The most distinctive residue of this site is a phenylalanine on a loop of the target, surrounded by side chains from the binder. The target is a TfoX/Sxy family protein from Flavobacterium frigidarium, possibly a single domain of it, and the binder is a helical minibinder of 64 residues. All structures described here, like every gain, loss or lack of change in binding, were computed rather than measured.

Target sequence: MPYNELLSIRITTILLENNCSFKEKKMFGGITFMINDKMCIGAMQDVIMLRVLPEFYDALLEENDVRPMDFIGRITAGFVYIDAEGFKAERQLKRWVAHGLDFA

Starting binder sequence: QMTFEEKIARYLELAENSPDPGDVDFEELSELAKEIVEEGPDSESEDFEKVLFAAGMLGPAMRR

In silico complex, binder last:
Amino acid sequence: MPYNELLSIRITTILLENNCSFKEKKMFGGITFMINDKMCIGAMQDVIMLRVLPEFYDALLEENDVRPMDFIGRITAGFVYIDAEGFKAERQLKRWVAHGLDFA
Amino acid sequence: QMTFEEKIARYLELAENSPDPGDVDFEELSELAKEIVEEGPDSESEDFEKVLFAAGMLGPAMRR
């Protein structure tokens, strides 16, 4: 069973608990959650990716298990990765999902 | 050749099908992502931001 399926179920449960309308889109072996037609939360095998509000971006990068998203050596402000250690507990995952919801 | 906006449109079209690593479409999408990110300004368009988000999901697949 792919790891990202379990993660996506966890994220879906949280979104439903928040009465959030969302769409799922498969991407490159992972799944993207679209809220208000924005790609806000991505679930991969061992990492989640978030778009976060600009006012929280720098503070989030100071936390353990949070890294900036980069592609081809270019850091993309407002996007972060959360490593698996940072979302093992359900309360941790709920906090990350809330940041993505606040962005939307 | 293709304009920046045409590259974004093509990228989003290919990404809609979510090609697997090793597919020809995955290789084309990977090259488009590199071109878009290298050529593009900081994003202010929703389509460009979708490309950036998709690139963040694509990057780990390309490197591993």
């Amino acid at each position: 069973m792919p790891y990202n399926e379990l993660l996506s179920i966890r994220i879906t449960t949280i979104l439903l608990e928040n009465n959030c309308s969302f769409k799922e889109k498969k991407m490159f072996g992972g799944i993207t959650f679209m809220i208000n037609d924005k790609m806000c939360i991505g679930a991969m095998q061992d990492v989640i990716m978030l778009r976060v509000l600009p006012e929280f971006y720098d503070a989030l990068l100071e936390e353990n298990d949070v890294r900036p998203m980069d592609f081809i050596g270019r850091i993309t402000a407002g996007f972060v990765y959360i490593d698996a250690e940072g979302f093992k507990a359900e309360r941790q995952l709920k906090r990350w999902v809330a940041h993505g919801l606040d962005f939307a | 050749q293709m304009t920046f906006e045409e590259k974004i449109a093509r990228y989003l079209e290919l990404a809609e099908n979510s090609p697997d690593p090793g597919d020809v479409d995955f290789e084309e999408l990977s090259e488009l992502a590199k071109e878009i990110v290298e050529e593009g300004p900081d994003s202010e368009s929703e389509d460009f931001e979708k490309v950036l988000f998709a690139a963040g999901m694509l990057g780990p697949a390309m490197r591993r």

The binder's first and second helices flanked that phenylalanine, F28, and the second also reached target residues F71, I72 and R74. The third helix lay across the target's largely nonpolar strands. Below, numbered positions belong to the binder, and names such as F28 belong to the target unless stated otherwise. Each mutant was made from, and compared with, the best design so far.

## Mutant 1

The edits were F to W at position 53, which rested on the strands around M39, M49 and F79, and R to K at position 63, a loop residue paired with D70. Predicted affinity was essentially unchanged, and neither edit was kept. Tryptophan retained the packing, reached M27 and hydrogen-bonded to T32, while lysine lost the salt bridge. The patch apparently had room for a larger ring.

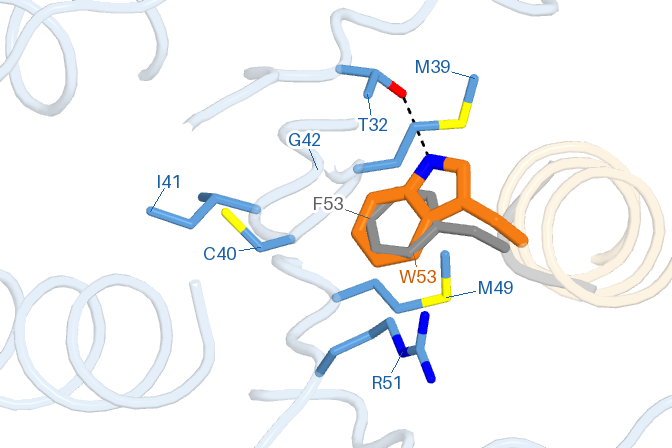
F to W at position 53 near T32, M39, M49 and R51, with the old side chain gray, the new one orange and target residues blue. Only one of the repeated predictions is pictured each time, with dashes for its possible hydrogen bonds; the text counts only contacts that most of the models share.

## Mutant 2

In the first helix, A to R at position 15 replaced a residue lying against F28. Computed binding went down. No reliable pose emerged, so crowding by the long, charged side chain is only a possible explanation.

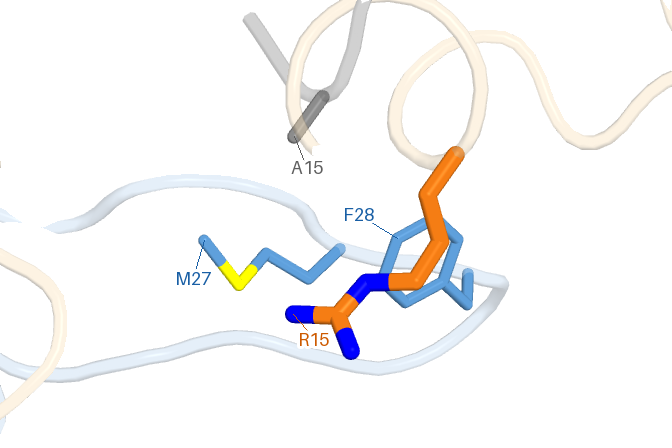
A to R at position 15, overlaid on the earlier pose beside M27 and F28.

## Mutant 3

G to N at position 59 altered a third-helix residue that only grazed F71. Predicted affinity increased greatly, making this the best design so far. Asparagine hydrogen-bonded to the backbone of D70, probably anchoring the end of the helix in a way glycine, with no side chain, could not.

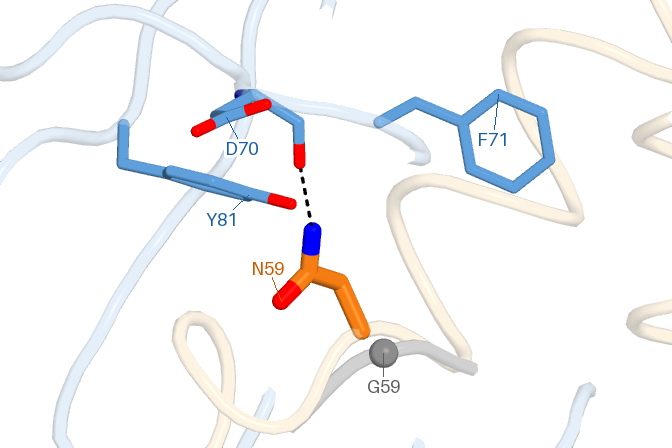
G to N at position 59, with D70, F71 and Y81.

## Mutant 4

E to N at position 46 and P to V at position 60 changed third-helix residues that had no stable target contact. The mutant was a better predicted binder, and both edits were carried forward. Asparagine hydrogen-bonded to the side chain and backbone of D37, while valine settled against M44, V47 and Y81. Removing a negative charge near an aspartate and filling a nonpolar patch could each have helped.

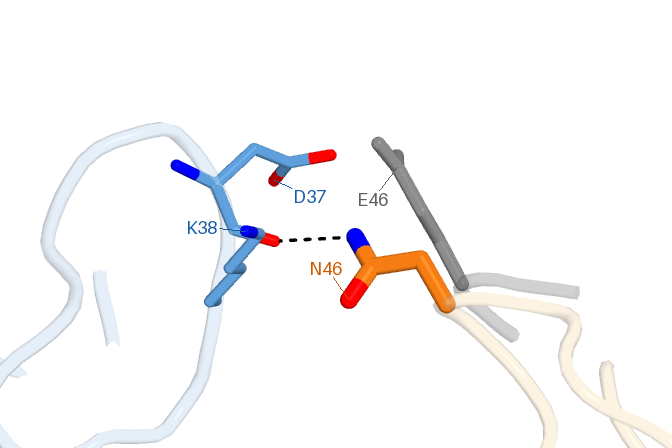
E to N at position 46, with D37 and K38.

## Mutant 5

Y to I at position 11 replaced a first-helix tyrosine that just brushed F28. The edit was predicted to be severely damaging. Isoleucine made no lasting target contact, but so small a loss hardly explains the result; the tyrosine may have supported the binder's own fold.

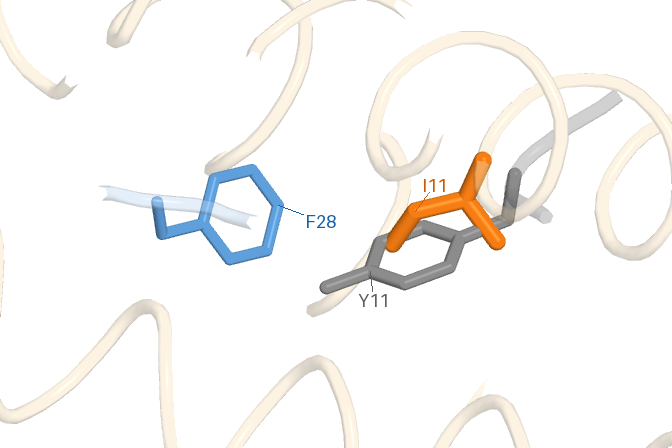
Y to I at position 11, near F28.

## Mutant 6

K to H at position 34, which touched I72 from the second helix, accompanied F to Q at position 53, on the strands. Computed binding fell sharply. Histidine still met I72, but glutamine held only M39 and M49. A polar amide on this oily surface was the likelier cause, although it was not tested alone.

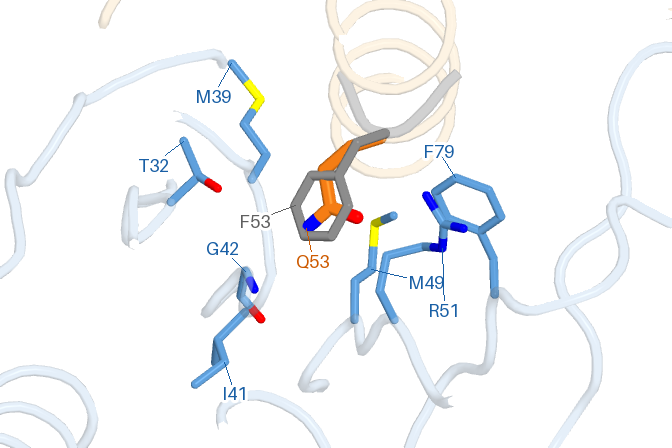
F to Q at position 53, with M39, I41, M49 and F79.

## Mutant 7

The edits were D to Y at position 20, a loop residue skimming P2, F28 and G29, and K to Y at position 50, which lay on M39 and formed a salt bridge with D37. This was a much poorer predicted binder. The first tyrosine touched P2; the second spread over M34, K38 and M39 and bonded to the D37 backbone. The salt bridge and the hydrogen bond from position 46 to the D37 side chain both disappeared, perhaps outweighing the extra packing.

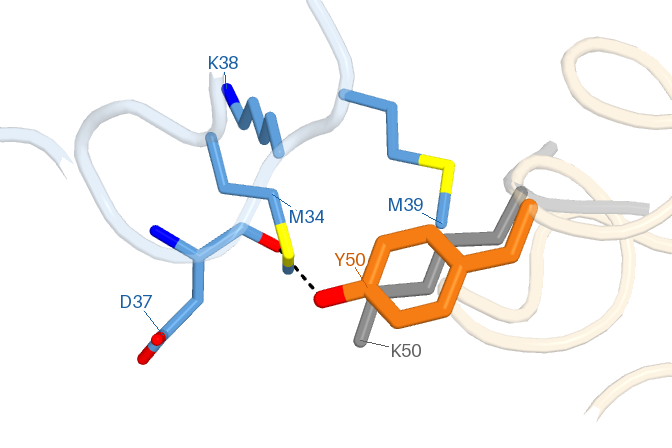
K to Y at position 50, with M34, D37, K38 and M39.

## Mutant 8

F to M at position 53, on the strands, was combined with M to E at position 57, which contacted M27, G30, G42 and M44. Predicted affinity decreased steeply. The new methionine kept part of the ring's packing, while glutamate touched M44 and hydrogen-bonded to T32. That bond probably could not repay the cost of placing a charge among nonpolar residues.

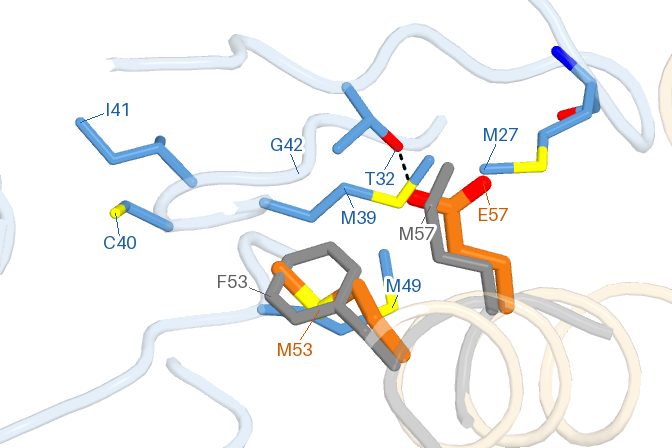
F to M at position 53 and M to E at position 57, with M27, T32, M39 and M49.

## Mutant 9

Y to I at position 11, near F28, returned alongside G to F at position 56, whose backbone hydrogen-bonded to Y81. Computed binding dropped far, and the complex could not be modelled with confidence. A ring may not fit where the helix approaches so closely, but the edit at position 11 could account for the loss by itself.

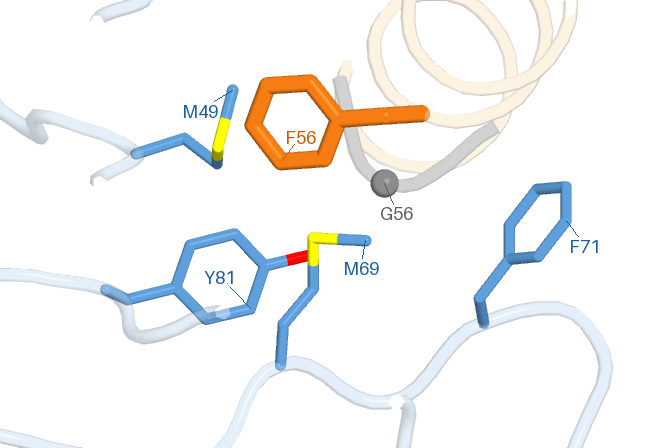
G to F at position 56, with M49, M69, F71 and Y81.

## Mutant 10

F to M at position 53, the residue covering the strands, was now made alone. It was predicted to be tolerated, with no gain to carry forward. Methionine lay on M39, C40, M49 and R51, suggesting that a flexible nonpolar chain could substitute for the ring. This pointed to the glutamate as the main problem in mutant 8.

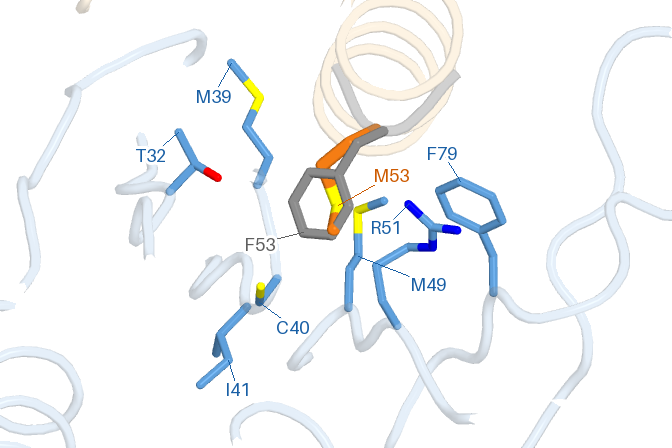
F to M at position 53, with M39, C40, M49 and R51.

## Mutant 11

P to A at position 21 changed a loop residue resting on F28 and G29, and A to L at position 61 changed another neighbour of F28. Computed binding held level, and the edits were set aside. Alanine made only glancing contact, while leucine still met F28 without finding a new partner. The effects were either small or offsetting.

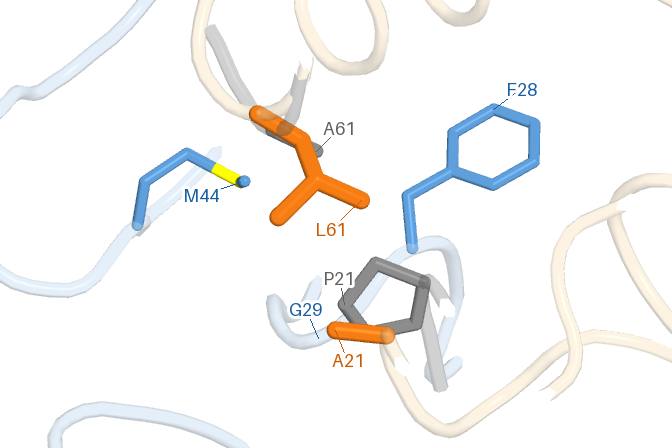
P to A at position 21 and A to L at position 61, with F28, G29 and M44.

## Mutant 12

Two side chains were shortened: A to G at position 15, against F28, and V to A at position 60, against M44, V47 and Y81. Predicted affinity decreased. Glycine scarcely reached F28, and alanine lost V47. Thinner packing at either site could explain this, as could glycine's tendency to loosen a helix.

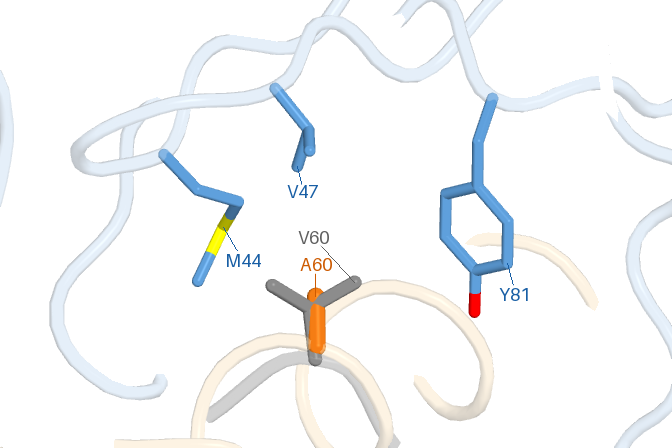
V to A at position 60, with M44, V47 and Y81.

## Mutant 13

P to I at position 19, whose backbone bonded to that of G29, came with A to L at position 54, in faint contact with M27, F28 and M39. The pair was predicted to be neutral and was not retained. Isoleucine added a backbone hydrogen bond to F28, and leucine pressed more fully on its neighbours. Position 57 lost M27 and G42, however, so packing may merely have been traded.

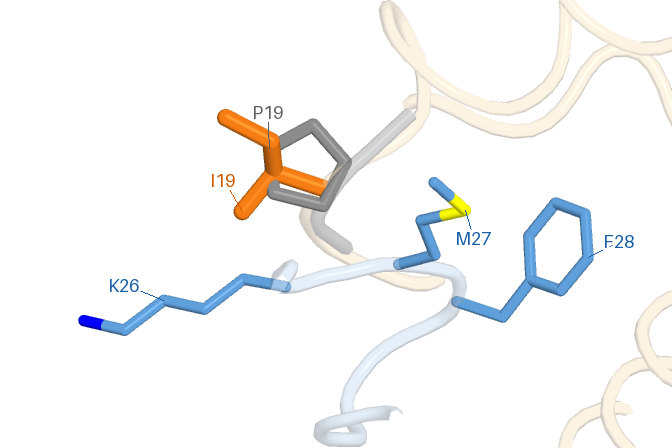
P to I at position 19, with K26, M27 and F28.

## Mutant 14

The second helix received K to F at position 34, which touched I72, and V to M at position 37, which touched F71 and I72. Together they were predicted to be advantageous, giving a new best design so far. Phenylalanine hardly met I72, whereas methionine kept both partners and extended to R74. Its longer reach is a plausible reason, though neither edit was isolated.

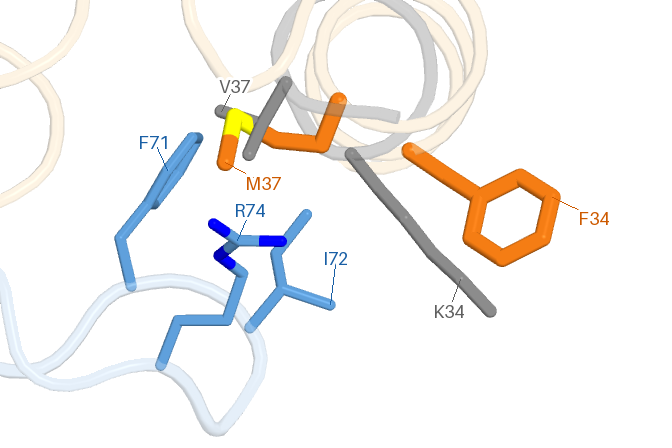
K to F at position 34 and V to M at position 37, with F71, I72 and R74.

## Mutant 15

P to N at position 19, backbone-bonded to G29, was paired with A to L at position 54, at the edge of M27, F28 and M39. Computed binding went down. Asparagine kept the bond and touched K26, and leucine packed as before, but positions 21, 37 and 57 lost F28, I72 and M27, respectively. The binder may have sat less snugly.

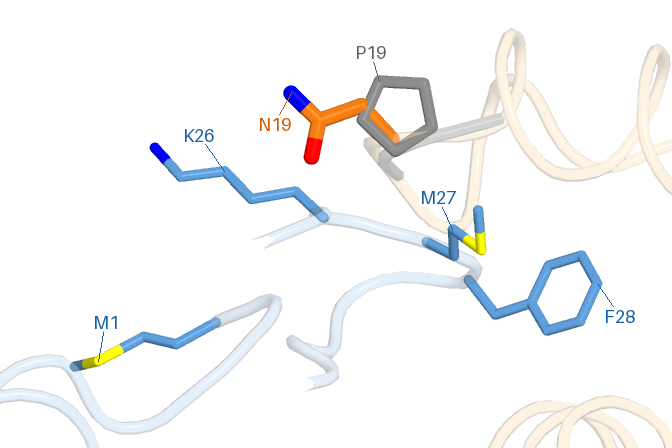
P to N at position 19, with K26, M27 and F28.

## Mutant 16

L to Q at position 52, which lay on F71, T76 and F79, joined A to L at position 54, again near M27, F28 and M39. The result was a poorer predicted binder. The new leucine engaged those neighbours, but glutamine lost F71. Since the edit at position 54 had been tolerated in mutant 13, suspicion fell on the polar residue beside aromatic rings.

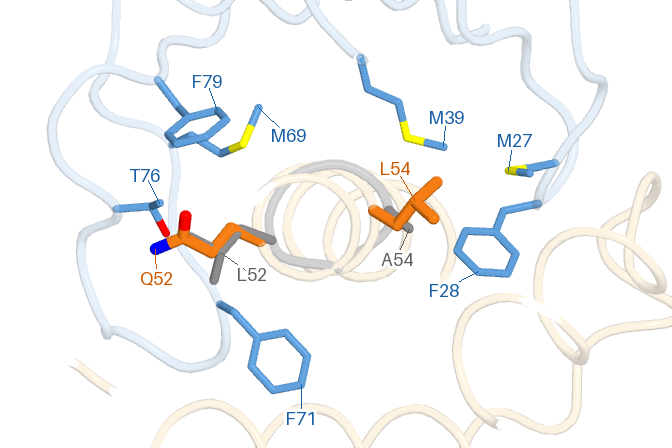
L to Q at position 52 and A to L at position 54, with M27, F28, F71 and F79.

## Mutant 17

A to F at position 55 enlarged a third-helix residue contacting F71. Predicted affinity stayed about the same, so alanine remained. The ring also reached I72, while position 57 exchanged I31 and T32 for G42 and M49. There seemed to be room for bulk but little reward.

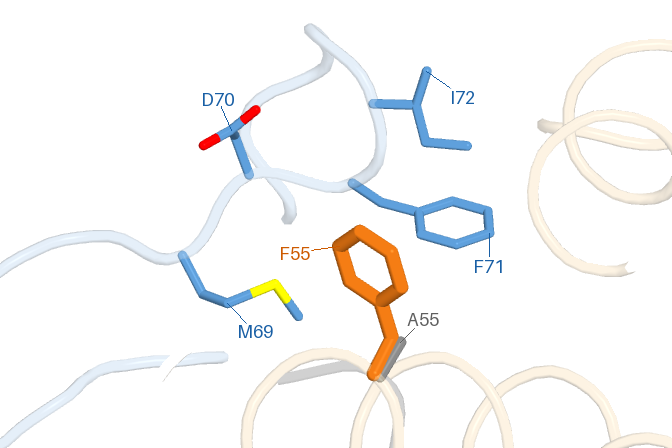
A to F at position 55, with F71 and I72.

## Mutant 18

E to D at position 38 shortened a second-helix residue with no persistent target contact. The edit was predicted to be damaging. Aspartate came only marginally within reach of R74, and position 37 lost I72. The contacts gave no clear explanation, though aspartate suits helices less well than glutamate.

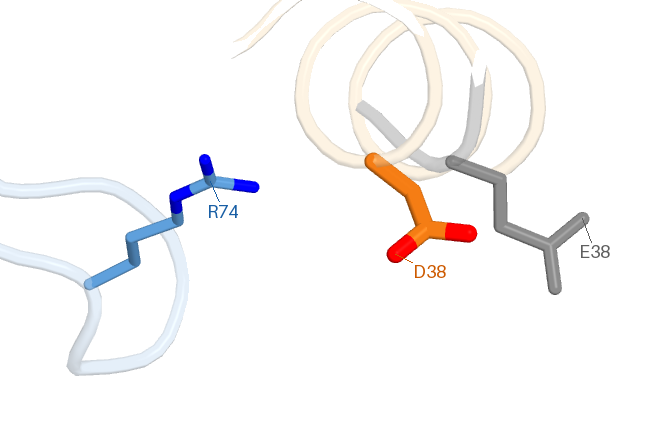
E to D at position 38, near R74.

## Mutant 19

L to F at position 12, a first-helix residue grazing M39, was combined with F to L at position 53, on the strands. Predicted affinity decreased. The new phenylalanine met M27 and M39, while leucine lost I41, G42 and R51. Methionine had been tolerated with similarly reduced coverage, so leucine's branched shape or the added bulk at position 12 may have mattered more.

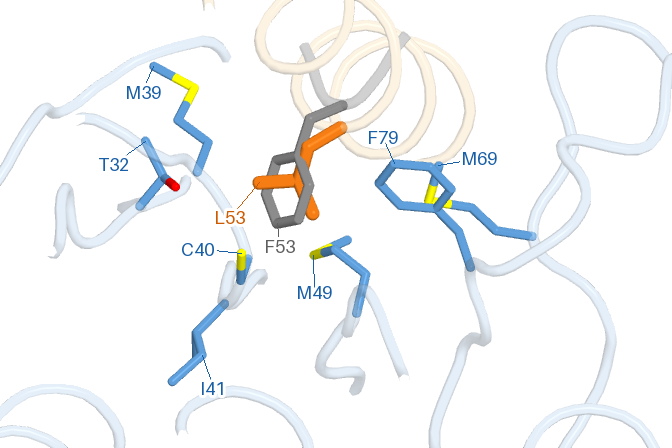
F to L at position 53, with M39, I41, M49 and F79.

## What the target favors

The overall best was mutant 14, a far better predicted binder than the starting design, with a confidently modelled interface. It carried the edits at positions 34, 37, 46, 59 and 60.

Final binder sequence: QMTFEEKIARYLELAENSPDPGDVDFEELSELAFEIMEEGPDSESNDFEKVLFAAGMLNVAMRR

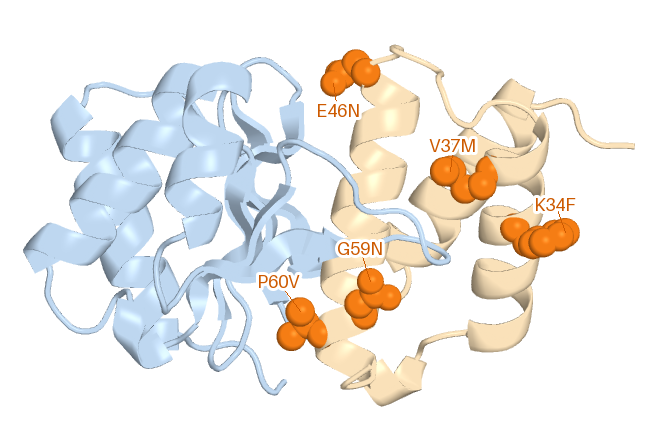
The final complex, with the target pale blue, the binder pale orange and side chains that differ from the start as orange spheres.

The predictions favor a nonpolar third-helix face on the target's strands: phenylalanine, tryptophan or methionine at position 53, with leucine at 52, methionine at 57 and valine at 60. Around it, they favor polar anchors, most clearly asparagine at 59 for the D70 backbone, along with asparagine at 46 and lysine at 50 for D37. Beside F28 they favor keeping alanine at 15 and tyrosine at 11, and beside F71 and I72, methionine at 37, tested together with phenylalanine at 34.

They argue against polar or charged side chains at 52, 53 and 57, although that evidence came from paired edits, and against aspartate at 38. Glycine remains the cautious choice at 56, and extra bulk at 54, 55 or 61 brought no predicted gain.